Editing a nanobody against a bacterial cyclophilin-like domain

The surface that this nanobody covers on its target, a cyclophilin-like domain-containing protein from bacteria, is a patch of loops and neighbouring strands, rich in aromatic rings and prolines and dotted with acidic side chains. All structures and outcomes here come from computer prediction, and real binding may differ.

Target sequence: MPLMPQTTFAQQQTPSNGQERGMNISMLAGDKVVTFHLEDSATTRDFVAMLPLELRLEDYAATEKIGTLPRKLDVSGAAAGSTPVEGDIAYYAPWGNLAIYHKGFEYSPGLVRLGRIKSGIETIRKPGAVAVRFEVTKD

Starting nanobody: QVQLVESGGGLVRTGGSLRLSCAASGSLGEVFKTKWYRQAPGLQREWIATIINEEYIGYASSVEGRFTGSRENEETVYLYLNNLEPEDTAVYYCEVLIKETRETYWGQGTQVTVSS

Residues are numbered sequentially along each chain, without an antibody numbering scheme. Each design is made from the best design so far and compared with it. Edits always refer to the binder, whose three variable loops are called CDR1, CDR2 and CDR3.

1. The CDR2 edit I57->F comes out far behind in the prediction. The original isoleucine only grazes the target's P109, yet with phenylalanine the binder has no reliable placement on the target. So light a contact does not explain the loss. Isoleucine may instead help shape the binder's own loop.

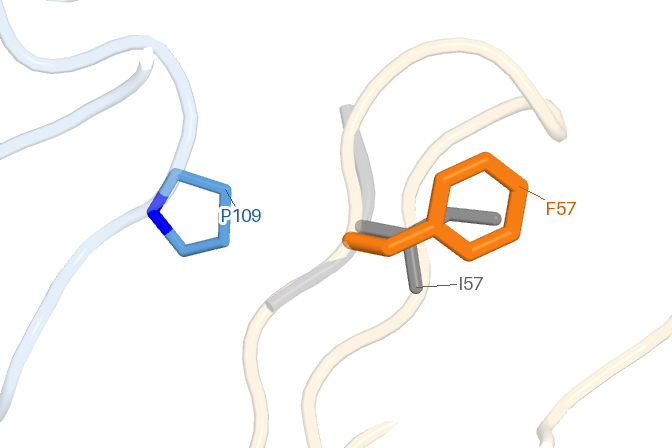
I57->F near the target's P109, with the old side chain in gray, the new one in orange and target residues in blue. Dashes in these pictures mark polar contacts in a single prediction; only those that persist from model to model count as bonds in the text.

2. With I52->V/Y56->F in CDR2 and R102->K in CDR3, the design comes out ahead, and all three edits are carried forward. The smaller V52 still rests on the target's P94, and F56 covers the target's A93, P94, P109 and G110 as tyrosine did. That largely nonpolar patch plausibly has little use for a hydroxyl. Where arginine brushed the target's I66, T68 and W95, K102 lies against Y60 and A61.

The binder also shifts. Its K33 gains a salt bridge to the target's E106 and its K35 adds contact there, while its Y37 and W47 let go of E106 and its F32 leaves the target's P94. No single edit can be given the credit.

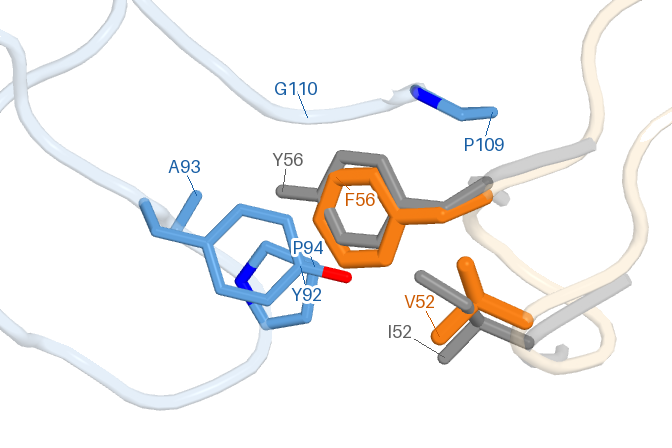
Y56->F and I52->V beside the target's Y92, A93, P94, P109 and G110.

3. Combining K33->V/G58->I/K99->L, one edit in each CDR, puts the design far behind, with no dependable binding position predicted. K33 had formed the salt bridge to the target's E106, K99 had lain along W95, and G58 had skimmed Y107 and P109. Valine cannot pair with a charge, and isoleucine adds bulk where there was no side chain, but the effects cannot be separated.

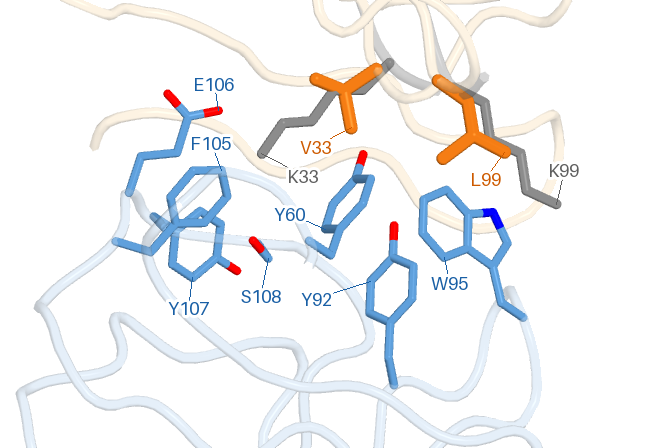
K33->V and K99->L laid onto the earlier design's pose, near the target's W95, F105 and E106.

4. F32->M/I57->M, in CDR1 and CDR2, falls behind in the prediction, and the binder's placement becomes uncertain. F32 had nestled among the target's Y60, Y92 and W95, aromatic neighbours that a flexible methionine may fit less well than a flat ring. The lightly engaged I57 is replaced too, so either edit could be responsible.

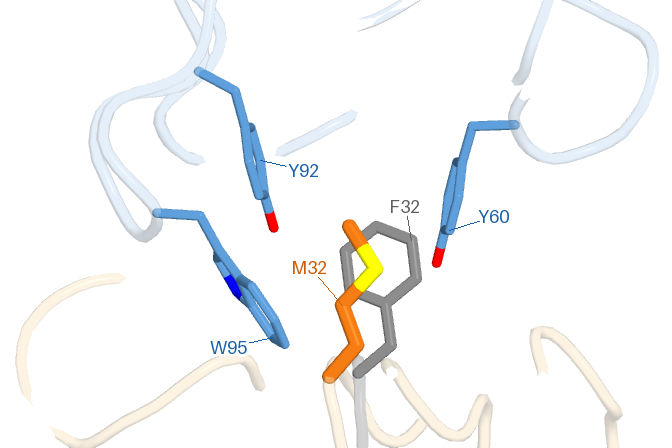
F32->M with the target's Y60, Y92 and W95.

5. The prediction places the CDR2 pair T50->R/I57->G far behind and finds no convincing complex. T50 had pressed against the target's P109, where a long, charged arginine may be hard to accommodate. Glycine removes the side chain that had grazed the same proline and could loosen the binder's backbone.

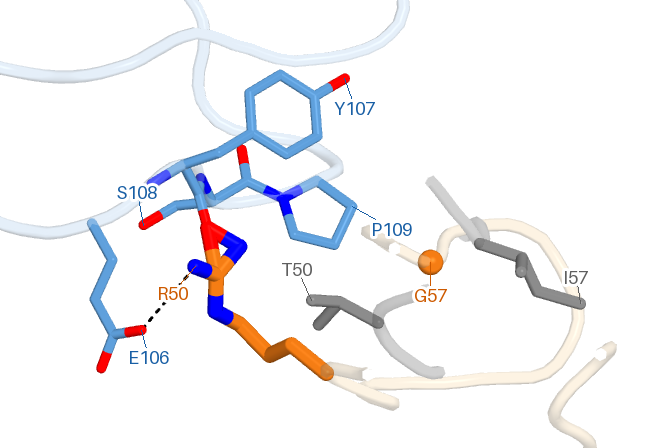
T50->R and I57->G near the target's E106, Y107, S108 and P109.

6. On its own, L97->G in CDR3 comes out behind. Leucine had touched the target's Y60 only lightly, and glycine makes no lasting contact. The binder's F32 also loses its hold on the target's Y92, which suggests that in this design the leucine helps support the neighbouring CDR1.

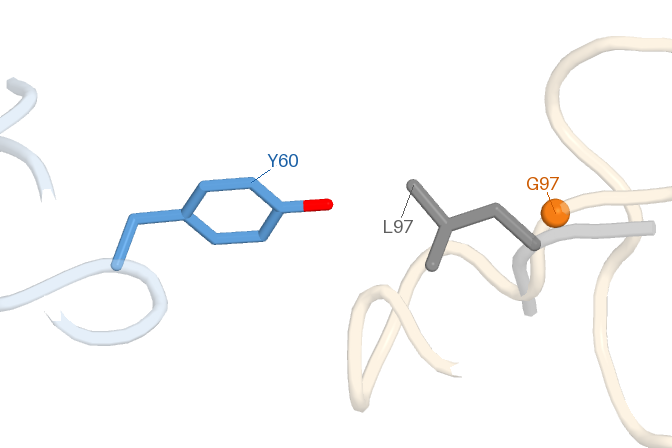
L97->G beside the target's Y60.

7. F32->L/V52->T/L97->S, spread over the three CDRs, lands far behind in the prediction, without a trustworthy binding position. The edits remove the ring that met the target's Y60, Y92 and W95, bring a hydroxyl to the spot facing P94, and put a small polar residue near Y60. Together they probably weaken the nonpolar fit, though their individual shares are unknown.

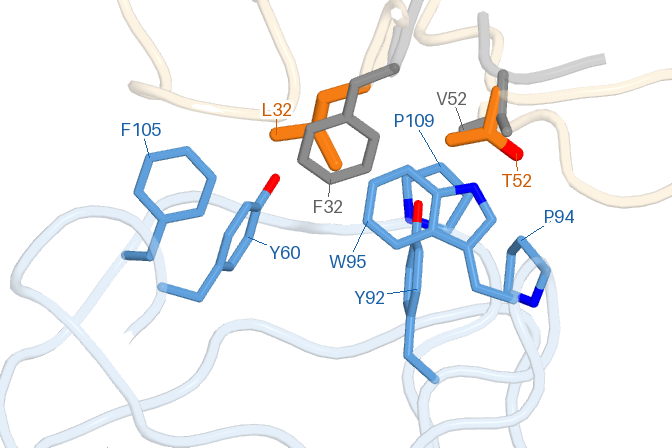
F32->L and V52->T among the target's Y60, Y92, P94 and W95.

8. For T50->S/I57->V in CDR2, the predicted result is far behind, and the binder finds no settled position. Each edit removes just one carbon from a residue next to the target's P109, which T50 had contacted firmly and I57 faintly. Even conservative changes can be costly, perhaps because these side chains also brace the binder's own structure.

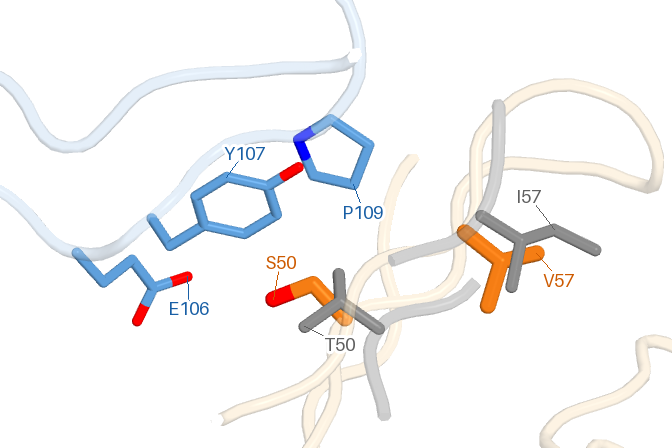
T50->S and I57->V with the target's E106, Y107 and P109.

9. K33->Y/G58->A/L97->R, again one edit per CDR, comes out behind. A58 sits more snugly against the target's Y107 and P109 than glycine did, and R97 only brushes Y60 and A61. Meanwhile Y33 trades lysine's salt bridge to the target's E106 for a faint touch on F105, and the binder's K35 loses its close fit against E106. The losses around that glutamate may outweigh the added contact at position 58.

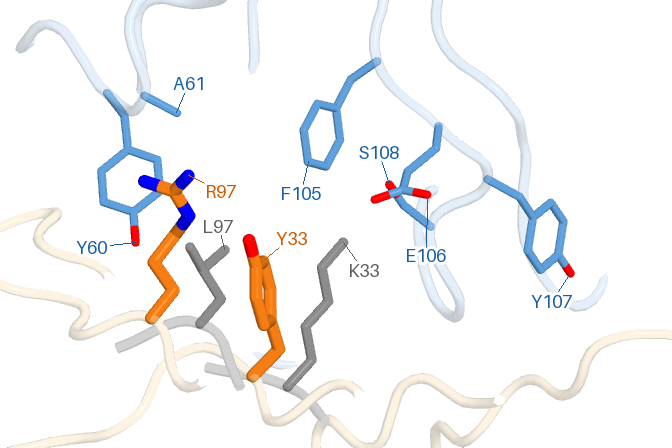
K33->Y and L97->R near the target's Y60, A61, F105 and E106.

10. The CDR1 edit V31->N comes out ahead in the prediction and is carried forward. Valine had no steady contact with the target, and asparagine just reaches its W95. The larger change is a shift of the whole binder. Its K33 gives up the salt bridge to the target's E106, forms a hydrogen bond to Y92 and lies against W95, while its K35 gains contact with F105. The binder's F32 draws back from the target's Y92 and W95. The benefit therefore seems to come from reseating CDR1 more than from asparagine's own contact.

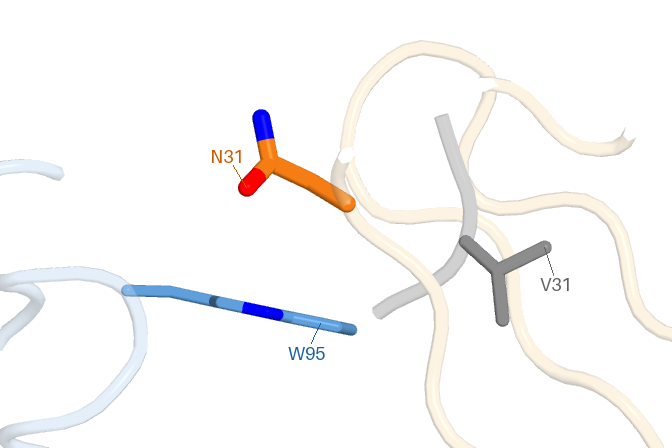
V31->N by the target's W95, with the old binder laid onto the new pose.

11. I57->P in CDR2 leaves the design far behind. Proline skims the target's P109 just as isoleucine did, but the binder's K35 loses contact with the target's F105, and its framework residue W47 loses contact with E106. These distant effects fit the idea that I57 has a structural role, which proline's constrained backbone cannot fill.

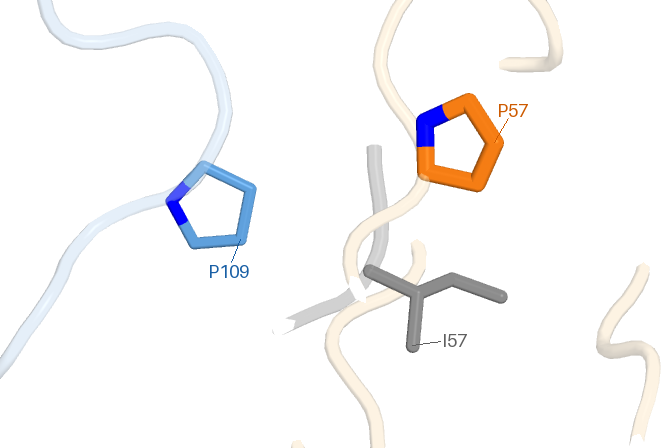
I57->P next to the target's P109.

12. With K33->F/F56->Y, in CDR1 and CDR2, the design trails in the prediction. F33 still meets the target's W95 but cannot form lysine's hydrogen bond to Y92. The restored Y56 keeps the target's P94, P109 and G110 but loses A93. The binder's K35 and K102 also part from the target's F105 and Y60, respectively. Either edit could be behind this looser fit.

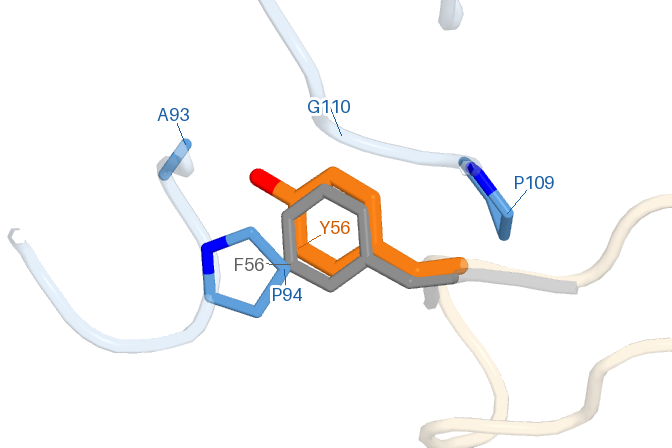
F56->Y against the target's A93, P94, P109 and G110.

13. Enlarging CDR1 and CDR2 side chains with F32->W/V52->L puts the design behind. W32 touches the target's W95 as lightly as phenylalanine did, while L52 keeps P94 and extends to W95. Elsewhere, the binder's K102 comes away from the target's Y60. The extra bulk may gain local contact at the expense of the overall fit.

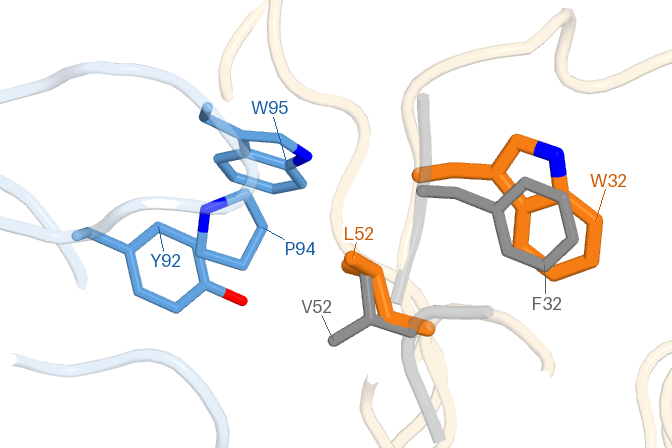
V52->L and F32->W near the target's Y92, P94 and W95.

14. K35->N/G58->F/K99->Y, across the three CDRs, comes out far behind, and the predicted arrangement is unreliable. K35 had lain against the target's F105 and formed a salt bridge with E106, and K99 had rested on W95 while hydrogen bonding to its backbone. Both lysines thus offered a nonpolar stem and a polar tip, which the replacements may not reproduce. A ring at position 58 could also crowd the target's Y107 and P109, which glycine had only skimmed.

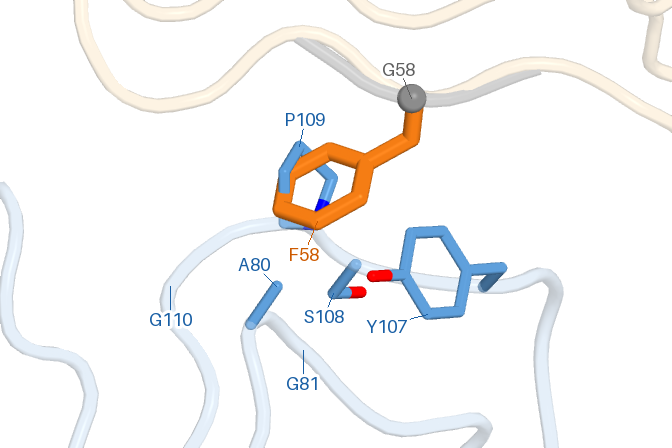
G58->F laid onto the earlier design's pose, near the target's Y107, S108, P109 and G110.

15. K33->Y/K99->L, in CDR1 and CDR3, comes out about level in the prediction and is not kept. The binder shifts, and Y33 leaves the target's Y92 and W95 for F105, S108 and P109, forming a hydrogen bond to S108. L99 lacks lysine's bond to the target's W95 backbone but fits against Y60, W95 and F105.

The binder's V52, E100 and K102 gain contacts, while its K35 loses the target's F105, and its Y37 and W47 lose E106. Gains and losses appear to cancel. Both edits were in designs that fell behind earlier, so their effect seems to depend on the residues around them.

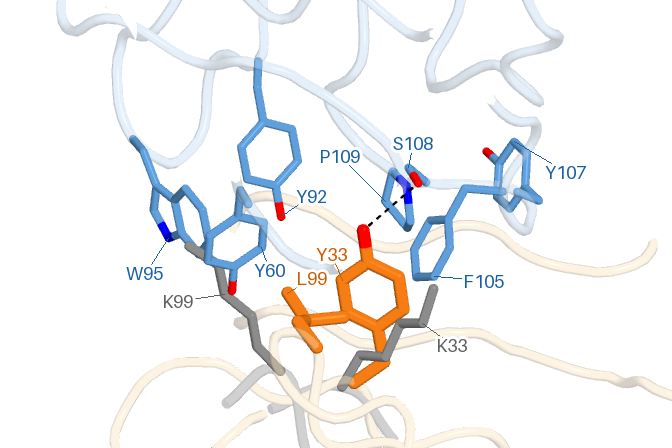
K33->Y and K99->L near the target's Y60, W95, F105, S108 and P109, with the old binder laid onto the new pose.

16. The single CDR2 edit T50->L comes out behind. Leucine meets the target's P109 as threonine did, but the binder's K33 loses its hydrogen bond to the target's Y92. With arginine and serine also appearing in designs that fell behind, threonine's particular size and shape may be what seats the binder well here.

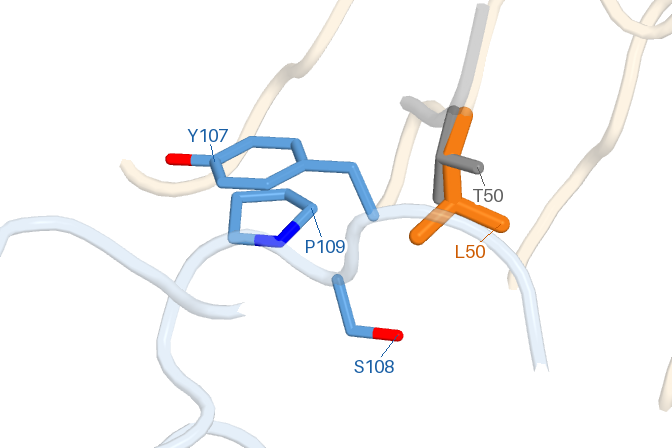
T50->L beside the target's Y107, S108 and P109.

17. K33->E/L97->G, in CDR1 and CDR3, comes out far ahead in the prediction, and both edits are kept. E33 stays against the target's W95 and forms hydrogen bonds to both Y60 and Y92, where lysine bonded only to Y92. A carboxylate is well suited to accepting such bonds from tyrosine hydroxyls. Leucine had by now been resting on the target's Y60, whereas G97 only grazes Y60 and W95.

The binder's K102 gains contact with the target's I66 and its T104 with Y60, although its K35 loses the salt bridge to E106. L97->G alone fell behind in design 6, so here it may be making room for the glutamate. However, the binder has also shifted since then and K33->E is never tried alone, so the gain belongs to the pair.

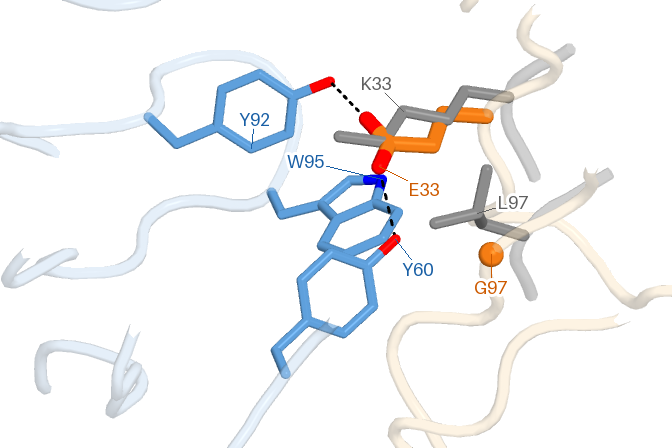
K33->E and L97->G with the target's Y60, Y92 and W95.

Design 17 is the best overall. It carries V31->N/K33->E/I52->V/Y56->F/L97->G/R102->K and comes out far ahead of the starting nanobody, with a confidently predicted interface.

Final nanobody: QVQLVESGGGLVRTGGSLRLSCAASGSLGENFETKWYRQAPGLQREWIATIVNEEFIGYASSVEGRFTGSRENEETVYLYLNNLEPEDTAVYYCEVGIKETKETYWGQGTQVTVSS

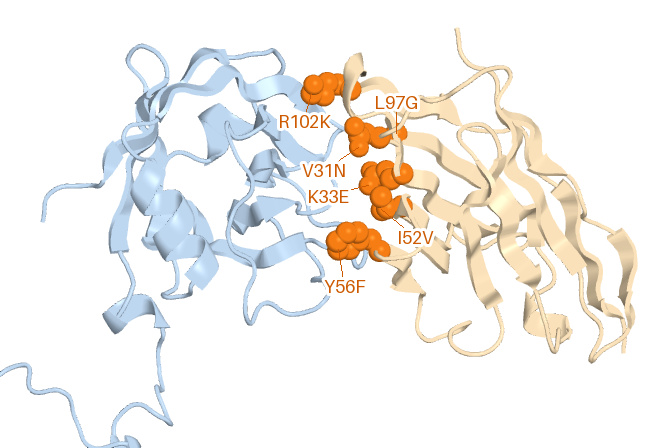
The whole final complex, with the target in pale blue, the binder in pale orange and the side chains that differ from the start as orange spheres.

The predictions favor a binder that engages the target's Y60, Y92 and W95 with both polar bonds and close contact. Glutamate at binder position 33, paired with glycine at 97, bonds to both tyrosines. The binder's N31, E33 and K99 surround the target's W95, with K99 also bonding to its backbone. Nearby, the binder's T104 rests on the target's Y60, and its K102 lies along I66 and forms a salt bridge with E58.

Around the target's P94 and P109, the predictions favor closely fitted, mostly nonpolar side chains on the binder: valine at 52, phenylalanine at 56 and threonine at 50. The binder's K35 and W47 cover the target's F105, E106 and Y107, though a salt bridge to E106 appears dispensable.

The changes to avoid, by these predictions, are replacing the binder's I57 or T50, putting bulk at 58 and shortening L97 on its own. Designs that replace F32 also fall behind, although that position, like 58, is only ever changed alongside others. A residue that hardly contacts this target may still be needed to hold the rest of the binder against it.